# Fitting a nanobody to the loops of a bacterial cupin

The site on this bacterial cupin domain-containing protein poses an awkward chemical problem. It is made mostly of loops, rich in glutamate, glutamine and arginine, with a few nonpolar side chains scattered among them. A binder has to compete with water for the polar groups and cover the greasy ones, all on segments that may be flexible.

The target sequence: MQGILFTRAKAEQKRVEQEWGSLTWLASKELTKSDDITVGLVVIKKGQSNPRHIHGNCSEVIHLQKGRLKHFVDKDFVFMEPGDTLVVPTGVDHYALNIGDEDAVMIVAYPSGQRHFQAVP

The starting nanobody (VHH): EVQLVESGGGLVQAGGFLRLSCELRGSTFDDVSSAWFRQAPGKEREFVAGMNLGPAYAEFVKGRFTISRDNAKSTVYLQMSSLKPEDTAIYFCARANGYGDVYFRDSFKYWGRGTQVTVSS

Structure prediction before any mutation:
């Protein structure tokens, strides 16, 4: 079979928990042998932020499914509601604050099978 | 040469405790990402716990393990409690420069030789 099914159950077994939320990887070079794409599900808890960071080798597409975010990009910010999509260029620092009254859930995609991540203290 | 030296593995009964240590030798770089991975016979190496700016844990850890760092000793620890037979594996320490991803094995440049943890029923 030329397709690869990566089930929800398998992805959730590999979920990474953090104090601010969680990351669940859905596709990547490591998980699905996808050399040219990474897909993740990011949860940001009510009132929390993920860390400020950059991706040095790829851009990022962020699609908000649930919640409300104030998304900081470089020196600016935008508000995001469910259904909104934000694209962050390569090397641009960013992070999101959950300004809603529930957990925020976003799908993220990167045009690299192994996206780089660098936190900015 | 940069070396990672794990210690603290051994045989322990279910419900028991172990503290793994990972000392970085041959370098003094302070801003590193650190992680513990494990590999049981016949299985792939899997993420257990990691630390860049803050701690991250695999879902199966569920509060049983705590990662910590002593920068003065260039050492990372994994405090393991409530150990189960399913935790039996070789535990590997991994380190990388900067505050990168801690849950993908390809993010790490330096690896230890591993320390055996065996949990008897």
């Amino acid at each position: 079979m030329q397709g690869i099914l990566f089930t929800r159950a398998k992805a959730e077994q590999k979920r990474v928990e953090q104090e601010w939320g969680s990351l669940t990887w859905l596709a990547s070079k490591e998980l699905t042998k996808s050399d040219d794409i990474t897909v993740g599900l990011v949860v940001i808890k009510k009132g929390q932020s993920n860390p400020r960071h950059i991706h040095g080798n790829c851009s990022e597409v962020i699609h908000l499914q649930k919640g409300r975010l104030k998304h900081f990009v470089d020196k600016d910010f935008v508000f995001m509601e469910p259904g909104d999509t934000l694209v962050v260029p390569t090397g641009v620092d960013h992070y999101a604050l959950n300004i809603g009254d529930e957990d925020a859930v976003m799908i993220v995609a990167y045009p690299s099978g192994q996206r780089h991540f660098q936190a900015v203290p | 040469e940069v070396q990672l030296v794990e210690s603290g593995g051994g045989l322990v009964q279910a419900g028991g405790f172990l503290r793994l240590s990972c000392e970085l030798r041959g370098s003094t770089f302070d801003d590193v990402s650190s992680a513990w991975f494990r590999q049981a016979p016949g299985k792939e190496r899997e993420f257990v716990a990691g630390m860049n700016l803050g701690p991250a844990y695999a879902e199966f850890v569920k509060g049983r393990f705590t990662i910590s760092r002593d920068n003065a000793k260039s050492t990372v620890y994994l405090q393991m409690s409530s150990l189960k037979p399913e935790d039996t594996a070789i535990y590997f320490c991994a380190r990388a420069n900067g505050y990168g991803d801690v849950y993908f094995r390809d993010s790490f440049k330096y690896w230890g030789r591993g320390t055996q943890v065996t949990v008897s029923s």

Numbering runs sequentially along each chain, without an antibody scheme. Nothing here is measured in a lab: both the structures and the effect of each mutation are computed.

The starting nanobody meets two main stretches of the target. In CDR2, Y57 and E59 pair their backbones with target E17 and R15, while in CDR3, Y99 does the same with target A119 and D101 forms a salt bridge with target R115. Binder Y103 and F104 lie against the target's W25. Each candidate is built on the best design so far, the template, and compared with it.

## F104E/D106N

F104E/D106N seems to diminish predicted affinity sharply. In the template, binder F104 rests against target W25 and E30, and binder D106 contacts target Q114 and shares a backbone hydrogen bond with it. The candidate cannot be placed reliably, so its contacts are unknown. Replacing a ring with a carboxylate next to E30 could cost nonpolar contact and add repulsion, though D106N may share the blame. Neither mutation is kept.

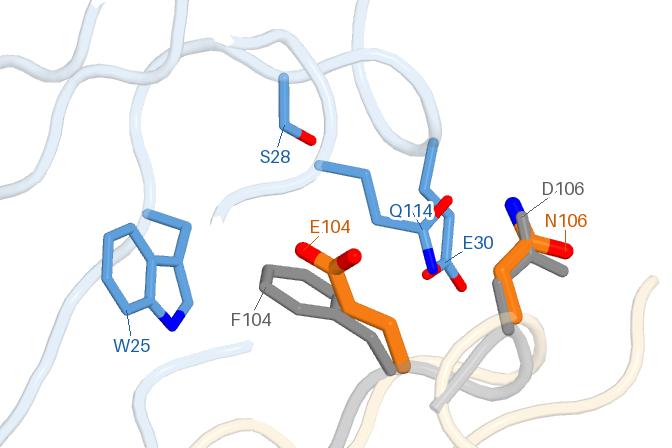
F104E/D106N laid onto the template's pose near target W25, S28, E30 and Q114, with old side chains gray, new ones orange and target residues blue. Dashes in these pictures mark polar contacts in a single prediction; only those that persist from model to model count as bonds in the text.

## A58L/Y103F

For A58L/Y103F, predicted affinity is higher than the template's. Binder A58 only grazes target R15, whereas leucine reaches target K14, whose long aliphatic stem can suit a nonpolar partner. Binder 103 loses its hydroxyl and its hydrogen bond to target R115, but keeps target V16 and W25 and adds L23. Both mutations plausibly improve nonpolar contact, and this candidate cannot divide the credit. The pair enters the template.

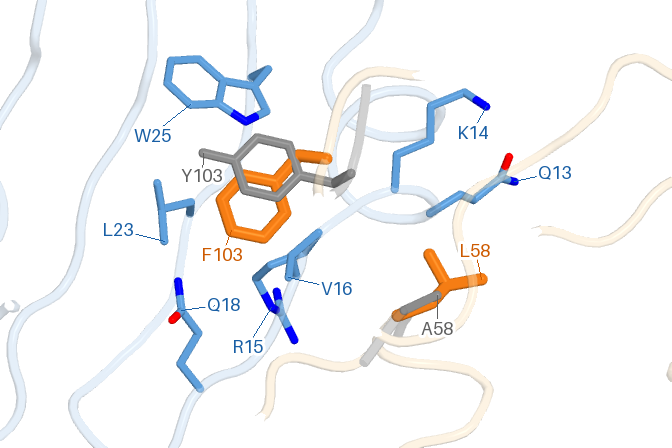
A58L/Y103F, with target residues including K14, R15, V16, L23 and W25.

## D106F

With D106F, modelled recognition of the target improves. The binder's aspartate contacts target Q114. The phenylalanine still touches Q114 but also lies against target E30, and the backbone hydrogen bond switches from Q114 to E30. I read this as removing a negative charge near a glutamate while supplying a ring that can cover the carbon portions of polar side chains. D106F is carried forward.

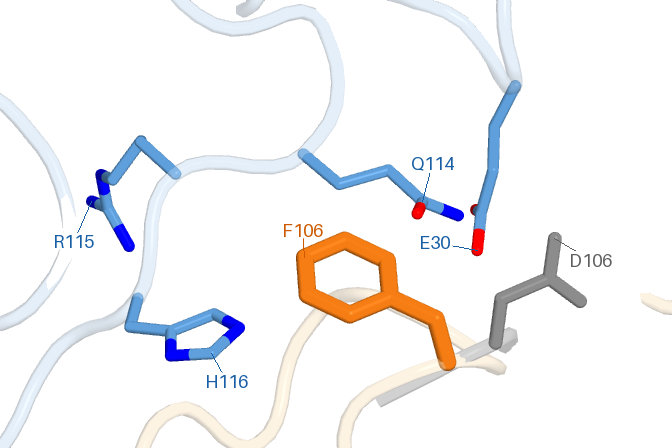
D106F beside target E30, Q114, R115 and H116.

## L53M/Y57N

The L53M/Y57N change seems to hurt predicted binding badly. Binder L53 normally sits against target A119 and P121, and binder Y57 pairs its backbone with target E17. No trustworthy complex emerges for the candidate. Methionine is more flexible than leucine, and asparagine is smaller and more polar than tyrosine, so either could unsettle CDR2. The template stays as it is.

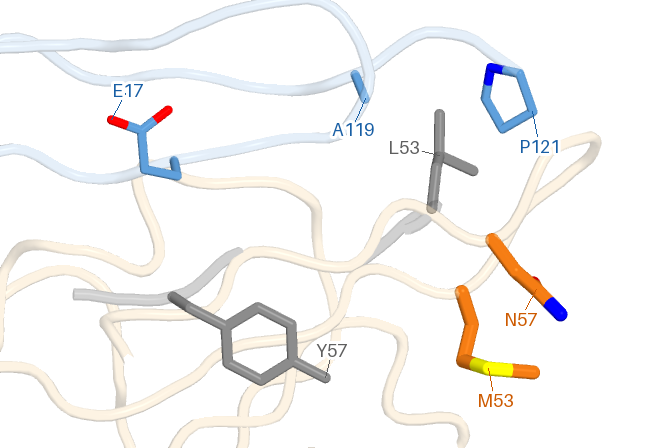
L53M/Y57N laid onto the template's pose near target E17, A119 and P121.

## G100V

The computed verdict on G100V is that it stabilizes binding. Like the glycine it replaces, the binder's valine merely brushes target F117 and Q118, so direct contact does not explain the gain. The differences appear elsewhere: binder L53 picks up target P51, and binder F103 shifts from target L23 toward K14. Valine allows fewer backbone conformations than glycine and may hold CDR3 in a useful shape. G100V joins the template.

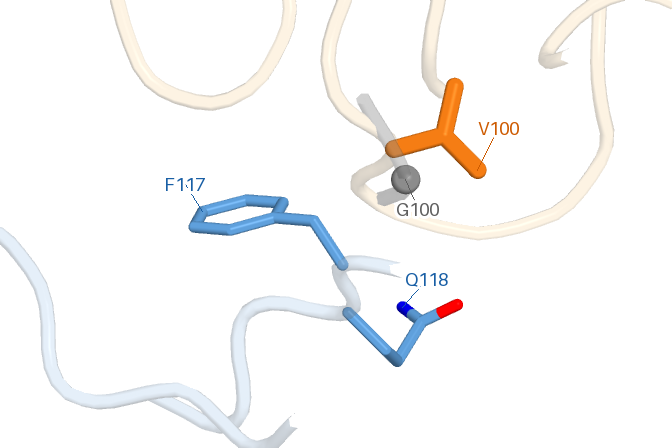
G100V next to target F117 and Q118.

## L53I

The predicted affinity conferred by L53I roughly equals that of the template. The binder's isoleucine keeps target A119 and P121 but lets go of P51. A branched aliphatic side chain of the same size apparently serves this small nonpolar patch equally well, and the P51 contact looks dispensable. With nothing gained, leucine stays.

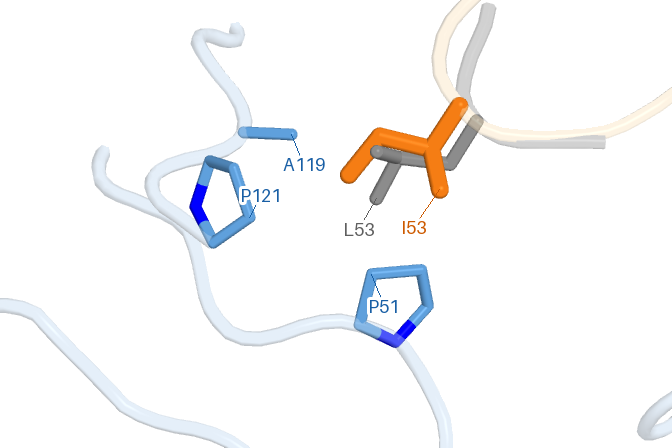
L53I facing target P51, A119 and P121.

## V100I/F106S

V100I/F106S seems to weaken predicted affinity greatly. Isoleucine at binder 100 remains at the fringe of target F117 and Q118. Serine at binder 106 keeps the backbone bond to target E30 and adds hydrogen bonds to E30 and Q114, but gives up the ring's broad contact with E30 and R115. Binder F103 also slips toward target L23, losing contacts with K14, W25 and L31.

The new hydrogen bonds evidently do not make up for the losses, perhaps because water already satisfies those groups. The damage cannot be assigned to either mutation alone, and both are dropped.

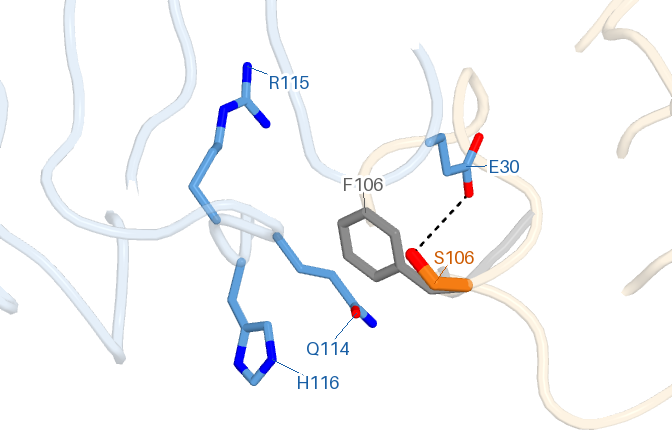
The F106S mutation of this candidate, with target E30, Q114, R115 and H116.

## F104V

For F104V, predicted affinity is far lower than the template's. Binder F104 spans target W25, S28 and E30, while valine makes no persistent contact with the target. Binder F103 loses target K14 and L31, and binder L53 loses target A119. Since valine is also nonpolar, the position seems to need the reach and flat face of a ring, which fits the earlier result with F104E/D106N. Phenylalanine is retained.

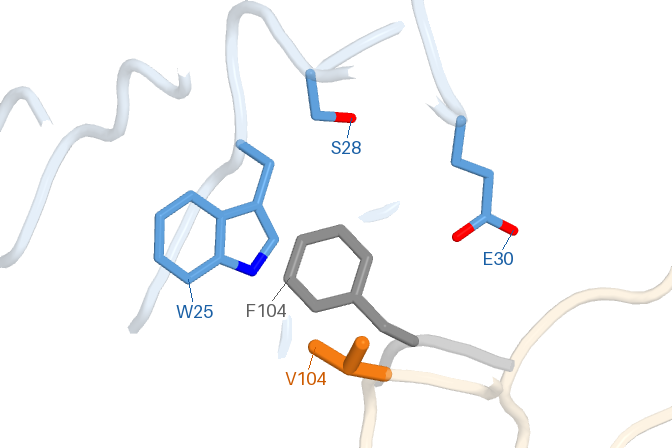
F104V opposite target W25, S28 and E30.

## A56S

With A56S, modelled recognition of the target is about equal to the template's. Alanine and serine at this binder position both sit against target Q18, and the hydroxyl finds no new hydrogen bond across the interface. A little added polarity appears harmless beside a glutamine, but offers no advantage, so the template keeps alanine.

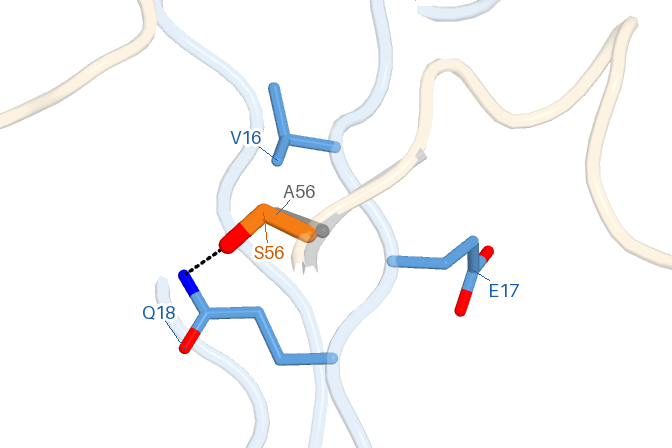
A56S alongside target V16, E17 and Q18.

## F103Y

The F103Y change seems to hurt predicted binding severely. Binder F103 nestles among target K14, V16, W25 and L31. Tyrosine keeps only V16 from that set, turning toward target L23 and Q18 and hydrogen bonding to the latter. Its neighbor, binder F104, loses target S28.

The hydroxyl probably needs a polar partner and draws the ring away from its nonpolar seat. This suggests that Y103F contributed to the gain from A58L/Y103F, although the surrounding sequence has since changed. F103 stays.

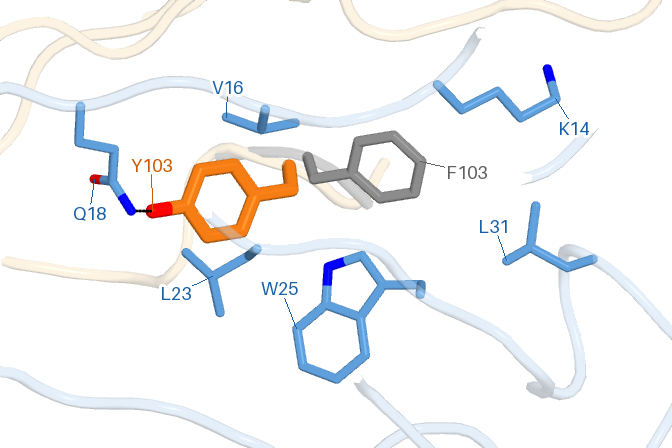
F103Y among target K14, V16, Q18, L23, W25 and L31.

## A56F

The computed verdict on A56F is that it strongly destabilizes binding. The binder's new ring keeps alanine's contact with target Q18 and adds V16, but over in CDR3, F103 loses target L31 and F106 loses its close fit against target E30. Given that serine is tolerated here, bulk is the likely problem: the ring may nudge the whole nanobody out of position. A56F is set aside.

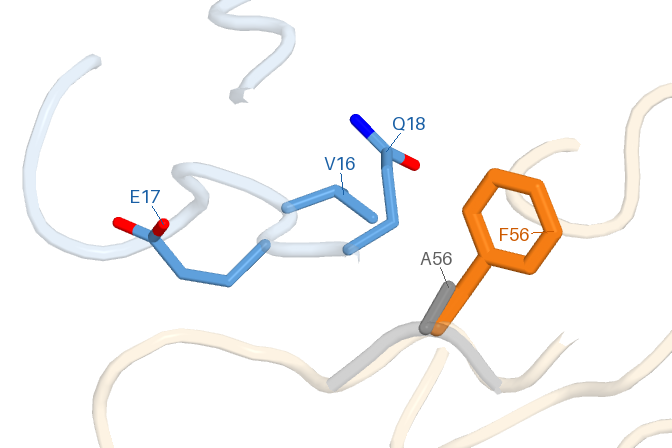
A56F with target V16, E17 and Q18.

## Y57R

The predicted affinity conferred by Y57R trails the template's by a wide margin, and the complex no longer settles into a credible arrangement. Binder Y57 holds target E17 through the backbone, a bond that arginine could also make in principle, so the contacts do not explain the loss. Tyrosine may support the shape of CDR2, which would also fit the result with L53M/Y57N. Y57 is retained.

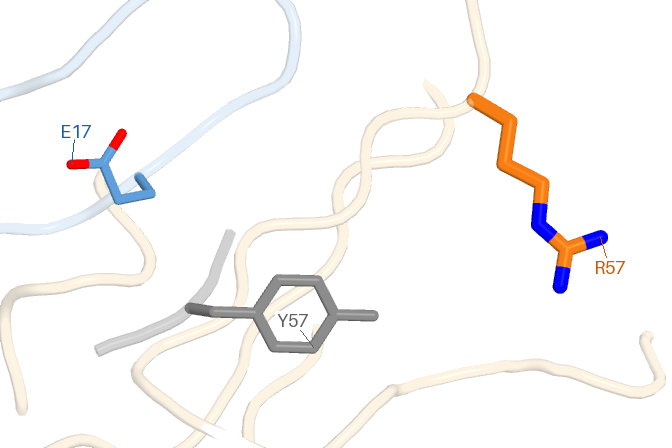
Y57R laid onto the template's pose beside target E17.

## L53Y/Y99F

L53Y/Y99F seems to diminish predicted affinity substantially. Tyrosine at binder 53 touches the same target residues as leucine: P51, A119 and P121. Phenylalanine at binder 99 preserves the backbone pairing with target A119 and the contacts with A119 and P121, and adds a backbone hydrogen bond to target Q118. Binder F104 loses target S28, but such small differences do not account for so large a drop. Neither mutation is adopted.

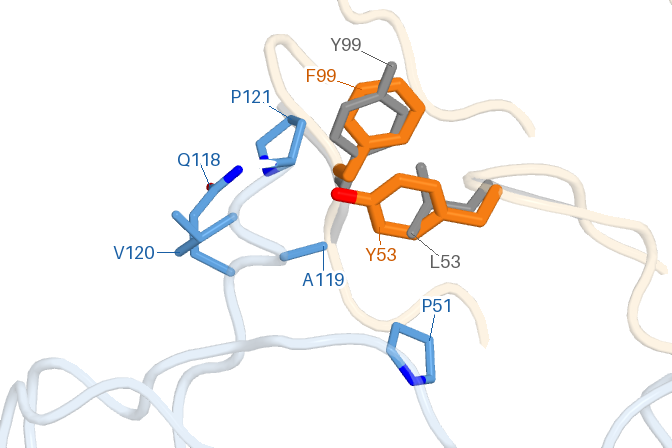
L53Y/Y99F near target P51, Q118, A119, V120 and P121.

## V100T/D101E

For V100T/D101E, predicted affinity is much lower than the template's, and the binding mode becomes too uncertain to inspect. In the template, binder D101 forms a salt bridge with target R115 and lies against target F117. Glutamate keeps the charge but carries it one carbon farther out, which may spoil that geometry. Threonine adds polarity at binder 100 and could alter the loop too, so the cause is unresolved. Both are discarded.

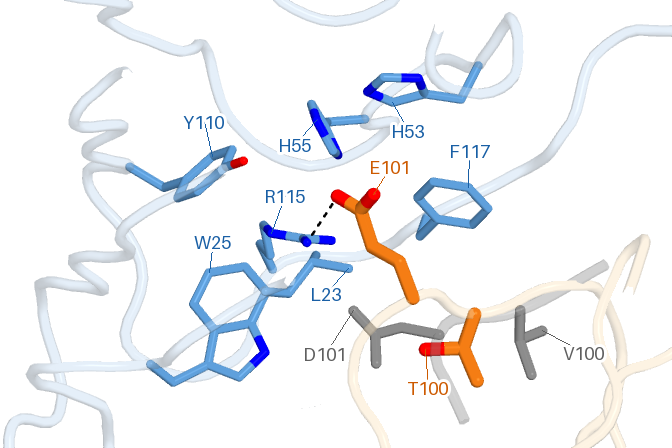
V100T/D101E laid onto the template's pose, with target residues including W25, R115 and F117.

## P55R

With P55R, modelled recognition of the target is far poorer, and no dependable pose is found. Binder P55 only skims target E17, Q18 and E19. Arginine might seem a natural partner for those glutamates, but proline restrains the backbone, and losing it may loosen CDR2. The extra bulk could also interfere. Proline stays.

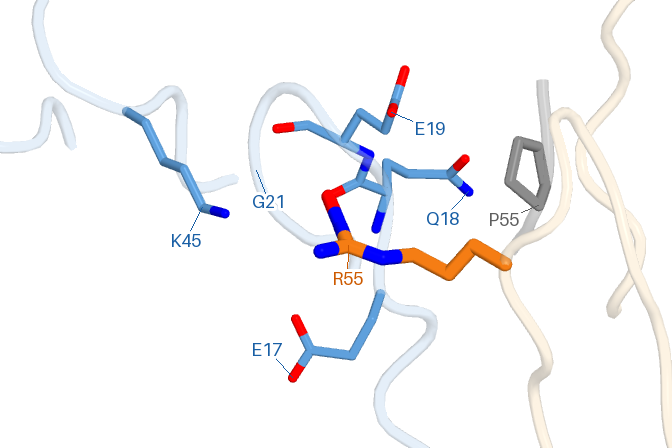
P55R laid onto the template's pose near target E17, Q18, E19, G21 and K45.

## What this target wants from a binder

The best design carries A58L/G100V/Y103F/D106F. It is predicted to bind far better than the starting nanobody, with a confidently modelled interface.

Its sequence: EVQLVESGGGLVQAGGFLRLSCELRGSTFDDVSSAWFRQAPGKEREFVAGMNLGPAYLEFVKGRFTISRDNAKSTVYLQMSSLKPEDTAIYFCARANGYVDVFFRFSFKYWGRGTQVTVSS

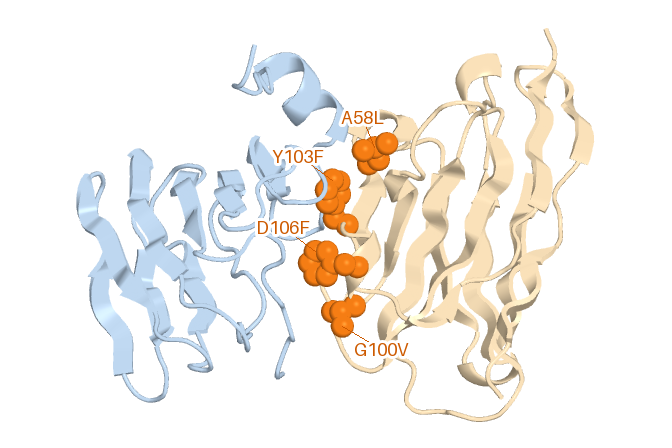
The final complex, with the target pale blue, the binder pale orange and side chains that differ from the start as orange spheres.

The predictions favor a group of phenylalanines in CDR3. Binder F103 sits among target K14, V16, W25 and L31, F104 spans target W25, S28 and E30, and F106 covers target E30, Q114 and R115. Valine is preferred to glycine at binder 100, possibly for loop shape. Leucine or isoleucine suits binder 53, opposite target A119 and P121. Binder L58 contacts target K14, though its own contribution is never isolated.

Polar contacts frame this group. Binder Y57, E59 and Y99 pair their backbones with target E17, R15 and A119, respectively. Salt bridges join binder E46 to target K14, binder E59 to target R15, binder K62 to target E17, and binder D101 to target R115.

The predictions argue against a hydroxyl on the ring at binder 103, a small side chain at 104 or a bulky one at 56. They also disfavor replacing P55 or Y57 with arginine, despite the nearby target glutamates. Overall, they favor covering the site with well-fitted nonpolar side chains while preserving the backbone pairing and salt bridges around them.